Refining a minibinder against 3-dehydroquinate dehydratase

The target, 3-dehydroquinate dehydratase from Alphaproteobacteria: MLGKREPQMYGSTTLQEIETDCRYFAQDNGFELTFYQSNNECMIIEWIQNADGVADGIIINPAAFTHTSIAILDALKTVRCPIVEIHISNPYQRERFRHISYVSQVATGTICGFGAYGYILALSSMLNLLK

The starting binder, 79 residues long: GRRLLGDDATVIWVFPRDSPQFRVFRAARRALESGDPEAIREAERRLEEAFPDPEMRRRDPRAYRLFTDMIAAARRRAR

Predicted complex (target, then binder):
Amino acid sequence: MLGKREPQMYGSTTLQEIETDCRYFAQDNGFELTFYQSNNECMIIEWIQNADGVADGIIINPAAFTHTSIAILDALKTVRCPIVEIHISNPYQRERFRHISYVSQVATGTICGFGAYGYILALSSMLNLLK
Amino acid sequence: GRRLLGDDATVIWVFPRDSPQFRVFRAARRALESGDPEAIREAERRLEEAFPDPEMRRRDPRAYRLFTDMIAAARRRAR
């Protein structure tokens, strides 16, 4: 929706580049991660549910589901690990309907508006949470 | 490749080093990706190490099911 039609906002950084940067950050800090992406709500729910008892933390950029998906919220309620929510853009500068996040109800914290670097900020925050 | 960054949600699992659960996940993923019988046997060993008794399985039933499903899928790929 939003970012796809505004190439300059996302044009210099692909999701593959973001994943690569995350993996280098993890390697440099001595931890592991698994990076999933989809626009399919059912897949996102499955990955959240499957994290319970497996992952020590979840970082989620819920994209447009942020504002619409009670199902993702409910899935996140079933996991026992900390959750950090991220957004590439700042939703509070956009349409009013984007100012509400279901995910933030269960997230330990939210990072928004720092572009792709928000993923690194979220990883750093997660490492601090998992000390 | 090119991406549709704003359309897709991302979910990242973060792991501590060398947890038993992470060791099973990594071995099972390697087995699933390769279909290699040795990788499958390694994943099975790691599963038994992480879940040696029913109480451990009851504490993390989703994890246990995920790992057994991954190993089963790896066996199907091997054949």

At the site, binder residues 9 to 16 form a strand that hydrogen-bonds to target backbone on both sides, along E32 to S38 and D56 to N61. The binder's N-terminal loop lies against target L15, I18 and I88, while its fourth helix covers target N50, G53 and V54. Every structure and outcome here is a computed prediction, untested by experiment. Each step is compared with the baseline, the best design so far.

Problem: How does R3Y+A9G+F67W look for predicted binding?

Solution: Very poor, with no reliable placement on the target. In the baseline, binder R3 grazes target T14 and L15, A9 rests on target I44 and P62, and F67 meets target V54. Glycine may loosen the strand, or the larger rings may fit badly, but this step cannot separate the causes.

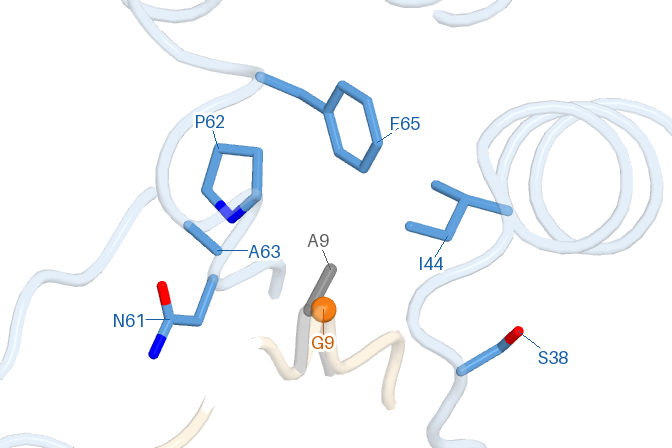
A9G near target S38, I44 and P62, with the old side chain gray, the new one orange and target residues blue. Each close-up shows one of several predicted models, with close polar atoms joined by dashes; the discussion ignores those that don't recur across predictions.

Problem: Is it true that I12V would leave predicted binding unaffected?

Solution: Yes, essentially, and the baseline stays. Valine keeps this strand position's backbone bond to target I59 and its packing against target L33, F35 and I59. It no longer reaches target Y119, but binder T10 now packs there, perhaps compensating.

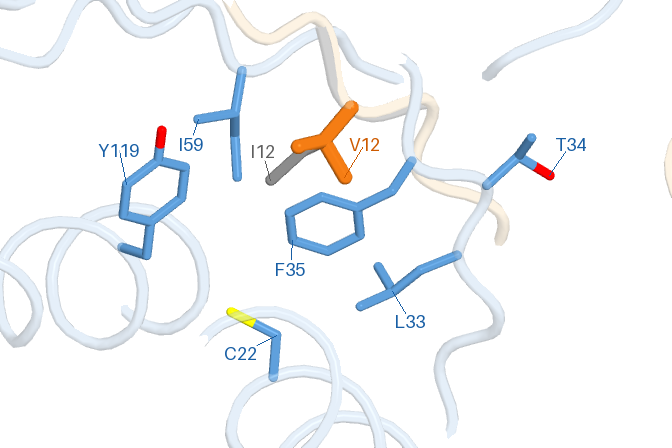
I12V among target L33, F35, I59 and Y119.

Problem: What is the expected binding outcome of T10D+V11F+W13F?

Solution: Probably much diminished binding, and no dependable complex emerges. All three sit in the strand: binder T10 hydrogen-bonds to target Y119, V11 touches target W47 and I60, and W13 lies among target Y36, W47 and A51. A buried charge, crowding or lost ring contacts could each be responsible.

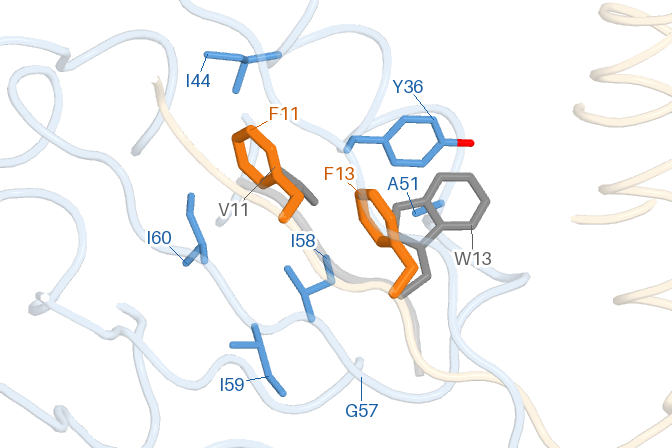
W13F and V11F near target Y36, I44, A51 and I60.

Problem: Hypothetically, would D8G+A9G+F15L make predicted binding worse or better?

Solution: Much worse, and the binder shifts. Its loop residue 8 trades packing on target S38 for a backbone bond to target N39. In the strand, glycine 9 gives up target I44 and P62, and leucine 15 loses target L33. The two glycines may also make the strand's entrance too flexible.

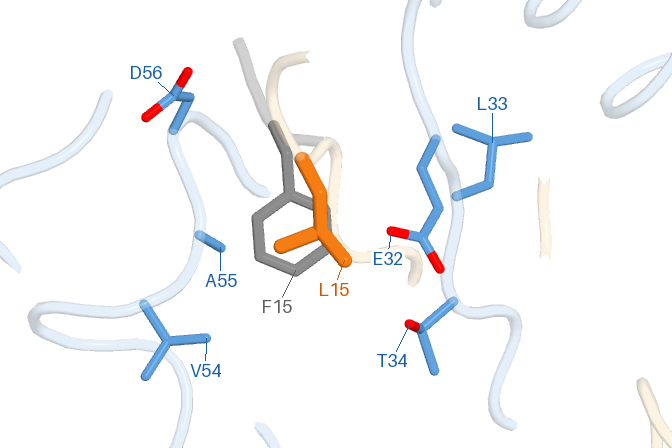
F15L beside target E32, L33, V54 and A55.

Problem: How does R3N+W13V+F15Y look for predicted binding?

Solution: Very poor; the binder cannot be placed with confidence. Its R3 has little contact to lose, but valine removes most of the large W13 side chain, and tyrosine adds a hydroxyl where F15 meets target E32, V54 and A55. The strand replacements are the likelier causes, though neither is isolated.

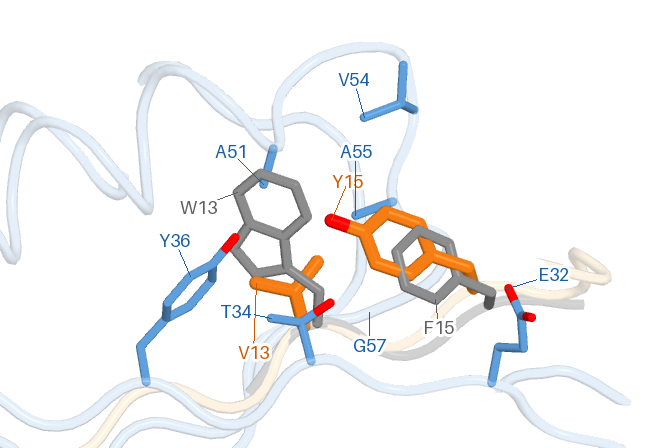
W13V and F15Y near target E32, Y36, A51 and V54.

Problem: Is it true that F15L alone would leave predicted binding unaffected?

Solution: No, it would drop sharply. Leucine keeps contact with target E32, V54 and A55, yet the binder shifts again, so this replacement could account for the earlier D8G+A9G+F15L result. Losing target L33 is an incomplete explanation, since that contact also disappears with I12V. A flat ring may seat the strand better than a branched side chain.

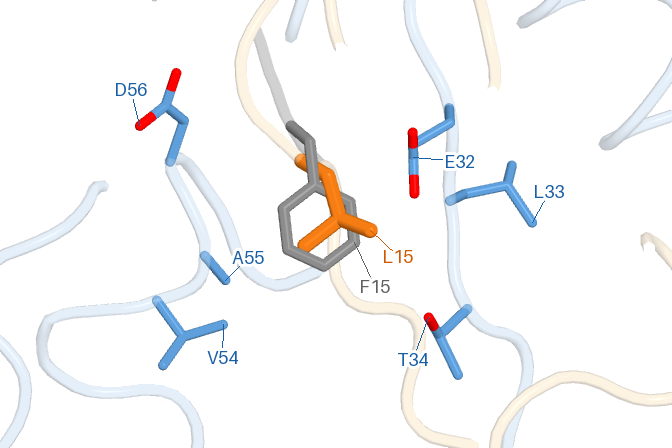
F15L with target E32, L33, T34 and A55.

Problem: What is the expected binding outcome of W13F alone?

Solution: Probably far weaker binding, with no trustworthy arrangement of the pair. Binder W13 packs against target Y36, W47, N50, A51, V54 and A55, and hydrogen-bonds to the backbone of target W47. Phenylalanine is smaller and has no side-chain donor, suggesting that aromatic character alone is insufficient.

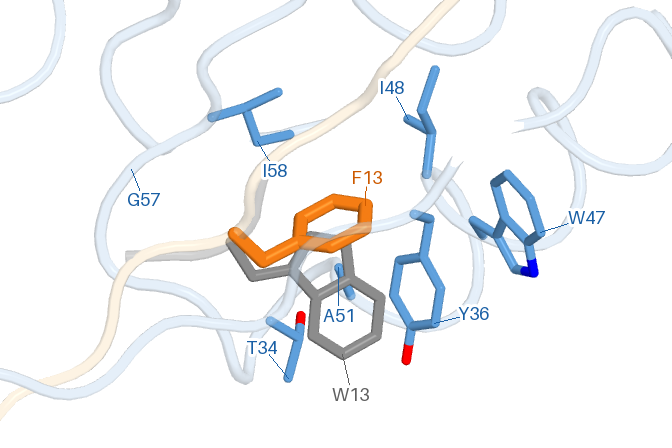
W13F near target Y36, W47 and A51.

Problem: Hypothetically, would V14S make predicted binding worse or better?

Solution: Far worse, and the complex is again uncertain. Binder V14 sits against hydrophobic target F31, I59 and M126, while its backbone pairs with target D56 and G57. Serine presumably underfills this patch and puts a hydroxyl in oily surroundings.

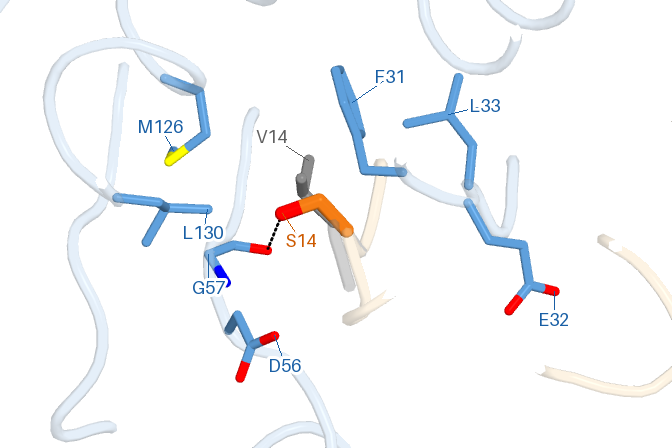
V14S among target F31, D56, G57 and M126.

Problem: How does R26N look for predicted binding?

Solution: Promising: it improves, and R26N enters the baseline. Binder R26, in the first helix, only brushes target E32, and asparagine makes no lasting contact. Binder V14 gains target L33 and G57 while other contacts fade, but none of this clearly explains the gain.

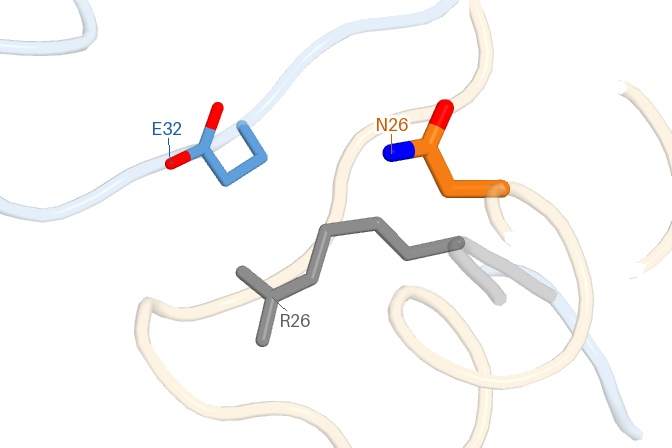
R26N near target E32.

Problem: Is it true that W13L would leave predicted binding unaffected?

Solution: No, it would fall steeply. Leucine still touches target W47, A51 and A55, but loses target Y36, N50 and V54, along with the bond to the W47 backbone. Neighbouring binder V14 also lets go of target L33 and I59. This pocket appears to need both reach and a donor.

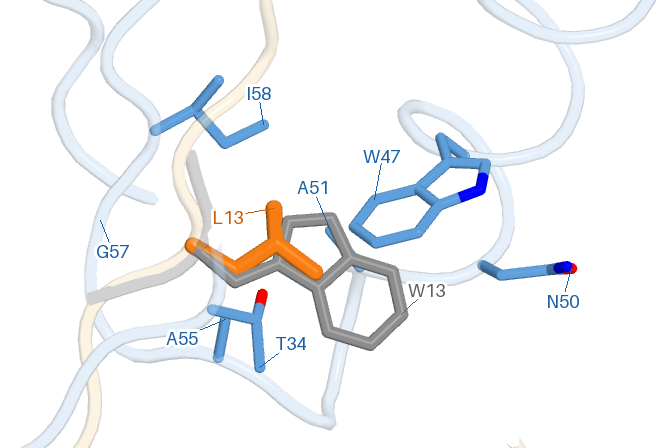
L in place of W13, near target W47, N50, A51 and A55.

Problem: What is the expected binding outcome of R3L+A9P+W13Y?

Solution: Probably diminished binding. Binder residue 3 loses the backbone bond to target L15 that it makes in this baseline, while proline 9 trades target P62 for neighbours including A63 and F65. Tyrosine 13 keeps the bond to target W47 and most of tryptophan's packing. That may explain a milder loss than with W13F or W13L, though the accompanying replacements blur the comparison.

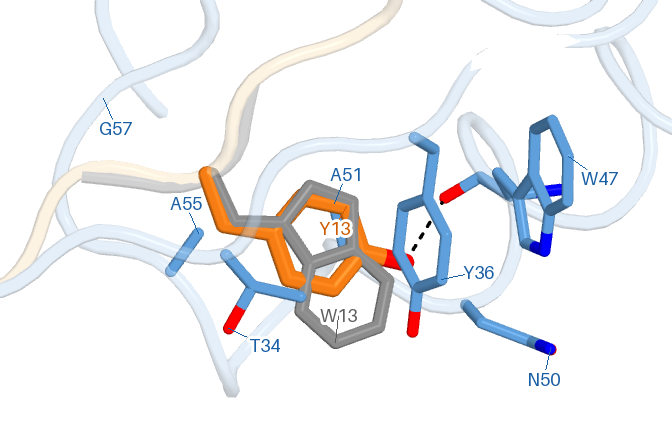
W13Y near target Y36, W47, N50 and A51.

Problem: Hypothetically, would V11I make predicted binding worse or better?

Solution: Neither, so valine stays. Isoleucine preserves the strand's backbone bond to target Y36 and extends its packing from target I60 to I44, W47 and I48. Binder W13 meanwhile loses target Y36, which may offset any benefit.

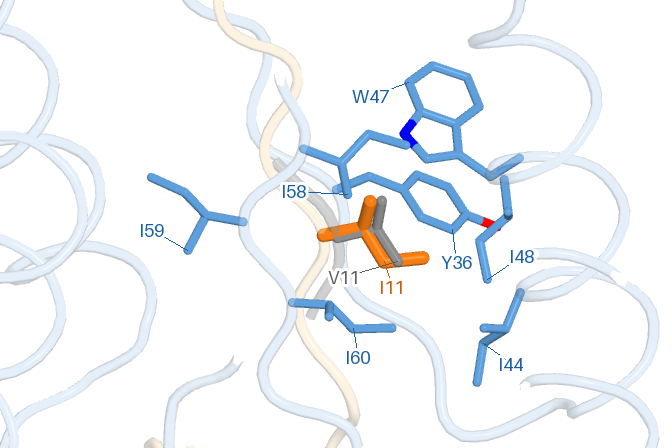
V11I among target I44, W47, I48 and I60.

Problem: How does V11L look for predicted binding?

Solution: Unremarkable, with binding about unchanged and the baseline retained. Leucine adds target Y36, W47, I48 and I58 to the contact with I60. This hydrophobic space seems to accept several aliphatic shapes without rewarding extra bulk.

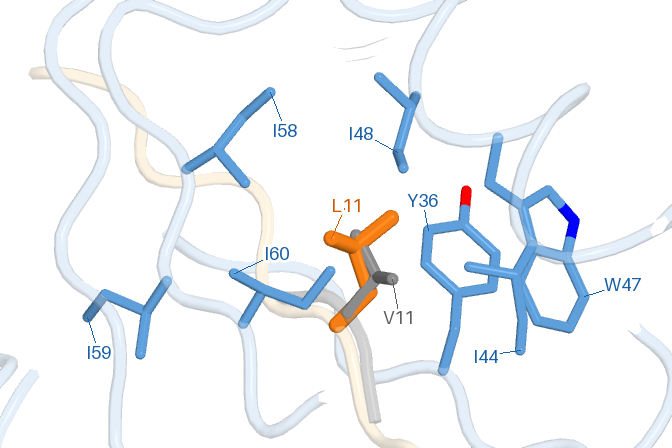
V11L among target Y36, W47, I58 and I60.

Problem: Is it true that L66E would leave predicted binding unaffected?

Solution: No, it would drop greatly. Glutamate in the fourth helix still lies against target N50, as leucine does, but gains no charged partner. Partly shielding a carboxylate from water may be costly. Farther away, binder A9 loses target I44 and T10 loses target Y119.

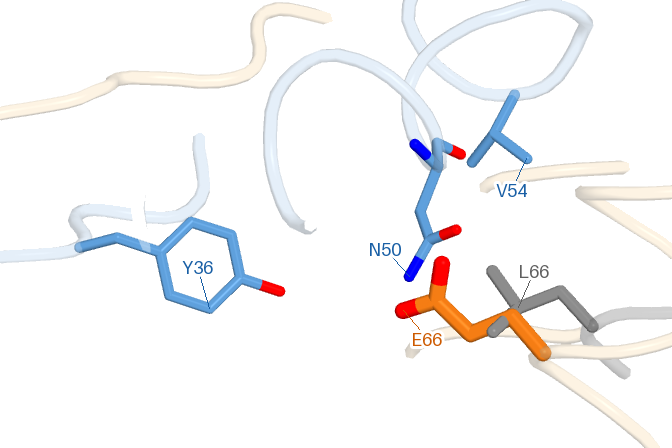
L66E near target Y36, N50 and V54.

Problem: What is the expected binding outcome of T10S+F15H+R17L?

Solution: Probably weaker binding. Serine 10 hydrogen-bonds to target Y119 but gives up packing on it and on target F35. Histidine 15 adds hydrogen bonds to target T34 and the V54 backbone. Leucine 17, just past the strand, picks up target F31 and E32 but loses arginine's bond to the target Q27 backbone. The losses may outweigh the gains, but no single replacement can be blamed.

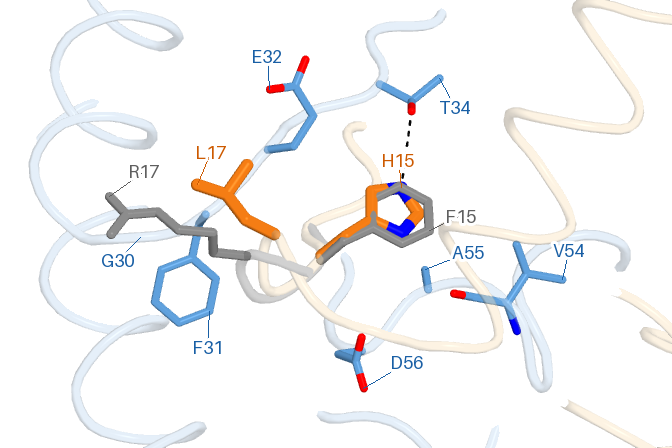
F15H and R17L near target G30, E32, T34 and V54.

Problem: Hypothetically, would S19R make predicted binding worse or better?

Solution: Worse. Serine in this binder loop scarcely reaches target D56, whereas arginine forms a salt bridge with it. Binder R62, however, loses its hold on target Q49. The contacts leave the decline unclear, and a new ion pair evidently guarantees nothing.

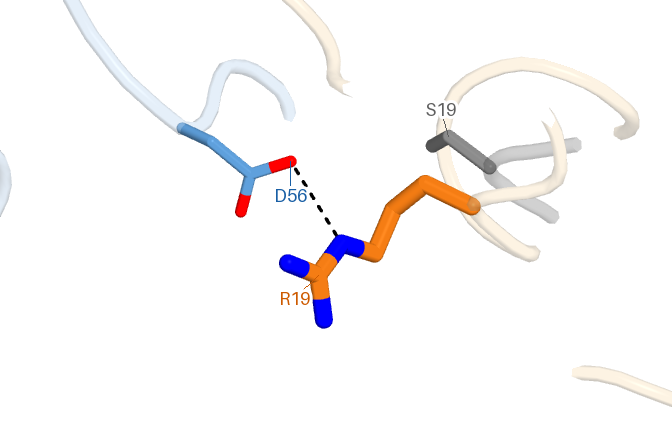
S19R beside target D56.

Problem: How does P16R look for predicted binding?

Solution: Promising: it improves, and P16R joins R26N in the baseline. Proline at the strand's end only rests on target D56. Arginine adds a salt bridge and a backbone hydrogen bond there, packs on target F31 and L130, and bonds to the L130 backbone. Binder V14 also reaches target L130. Restoring the backbone NH that proline lacks, and adding a long side chain, plausibly secures this end.

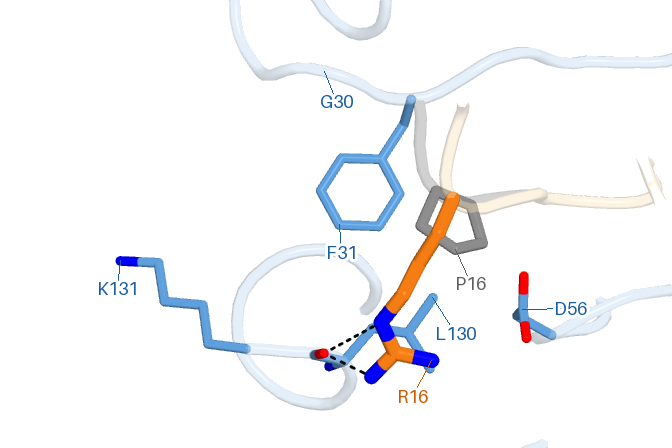
P16R among target F31, D56 and L130.

Problem: Is it true that F15H+R62N+L66F would leave predicted binding unaffected?

Solution: No, it would rise, and all three enter the baseline. Histidine 15 keeps a flat ring, exchanges target V54 for L33 and hydrogen-bonds to target T34. In the fourth helix, asparagine 62 gives up arginine's bonds to target Q49 and N50, while phenylalanine 66 covers target V54 as well as N50. The credit belongs to the combination, especially since F15H also appears in a step that fares worse.

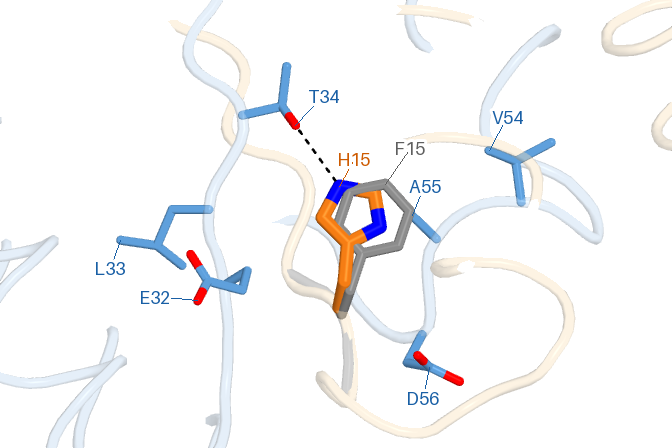
F15H beside target E32, L33, T34 and A55.

Problem: What is the expected binding outcome of R2S?

Solution: Probably unchanged binding, so arginine stays. Binder R2, in the N-terminal loop, only skims target T14 and L15, and serine instead touches target Q16. Such a peripheral contact seems to matter little.

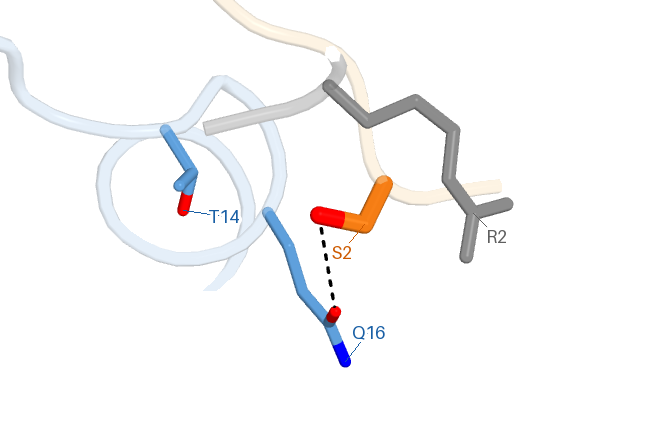
R2S near target T14 and Q16, with the old binder laid onto the new pose.

The best design carries F15H+P16R+R26N+R62N+L66F. It has a confidently modelled interface and is predicted to bind far better than the starting binder.

Its sequence: GRRLLGDDATVIWVHRRDSPQFRVFNAARRALESGDPEAIREAERRLEEAFPDPEMRRRDPNAYRFFTDMIAAARRRAR

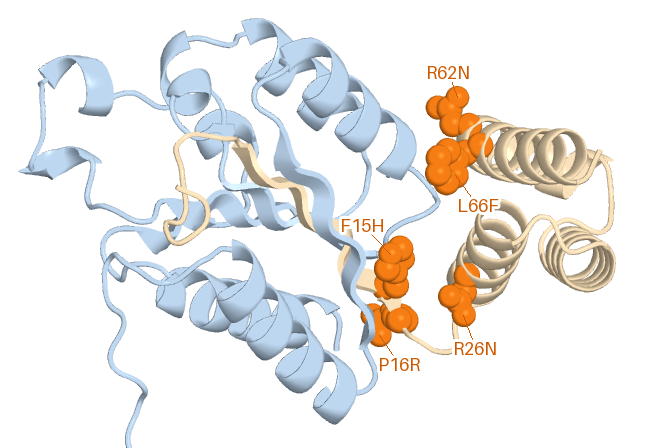
The whole final complex, with the target pale blue, the binder pale orange and side chains that differ from the start as orange spheres.

For this target, the predictions favor a binder strand paired with target backbone on both sides. Binder position 13 does best with tryptophan, filling the pocket at target Y36, W47 and A51 and supplying a hydrogen bond. Position 14 favors hydrophobic valine against target F31, I59 and M126. Positions 11 and 12 are more forgiving, accepting the aliphatic alternatives tried. Position 15 suits a flat ring, phenylalanine or, in the final combination, histidine. Position 16 favors arginine reaching target D56 and L130, and position 66 a hydrophobic side chain over target N50 and V54.

The same predictions argue against phenylalanine or leucine at binder position 13, serine at 14, leucine at 15, arginine at 19 and glutamate at 66. Extra contacts or a salt bridge alone do not reliably improve modelled binding, so preserving the fit of the central strand comes first.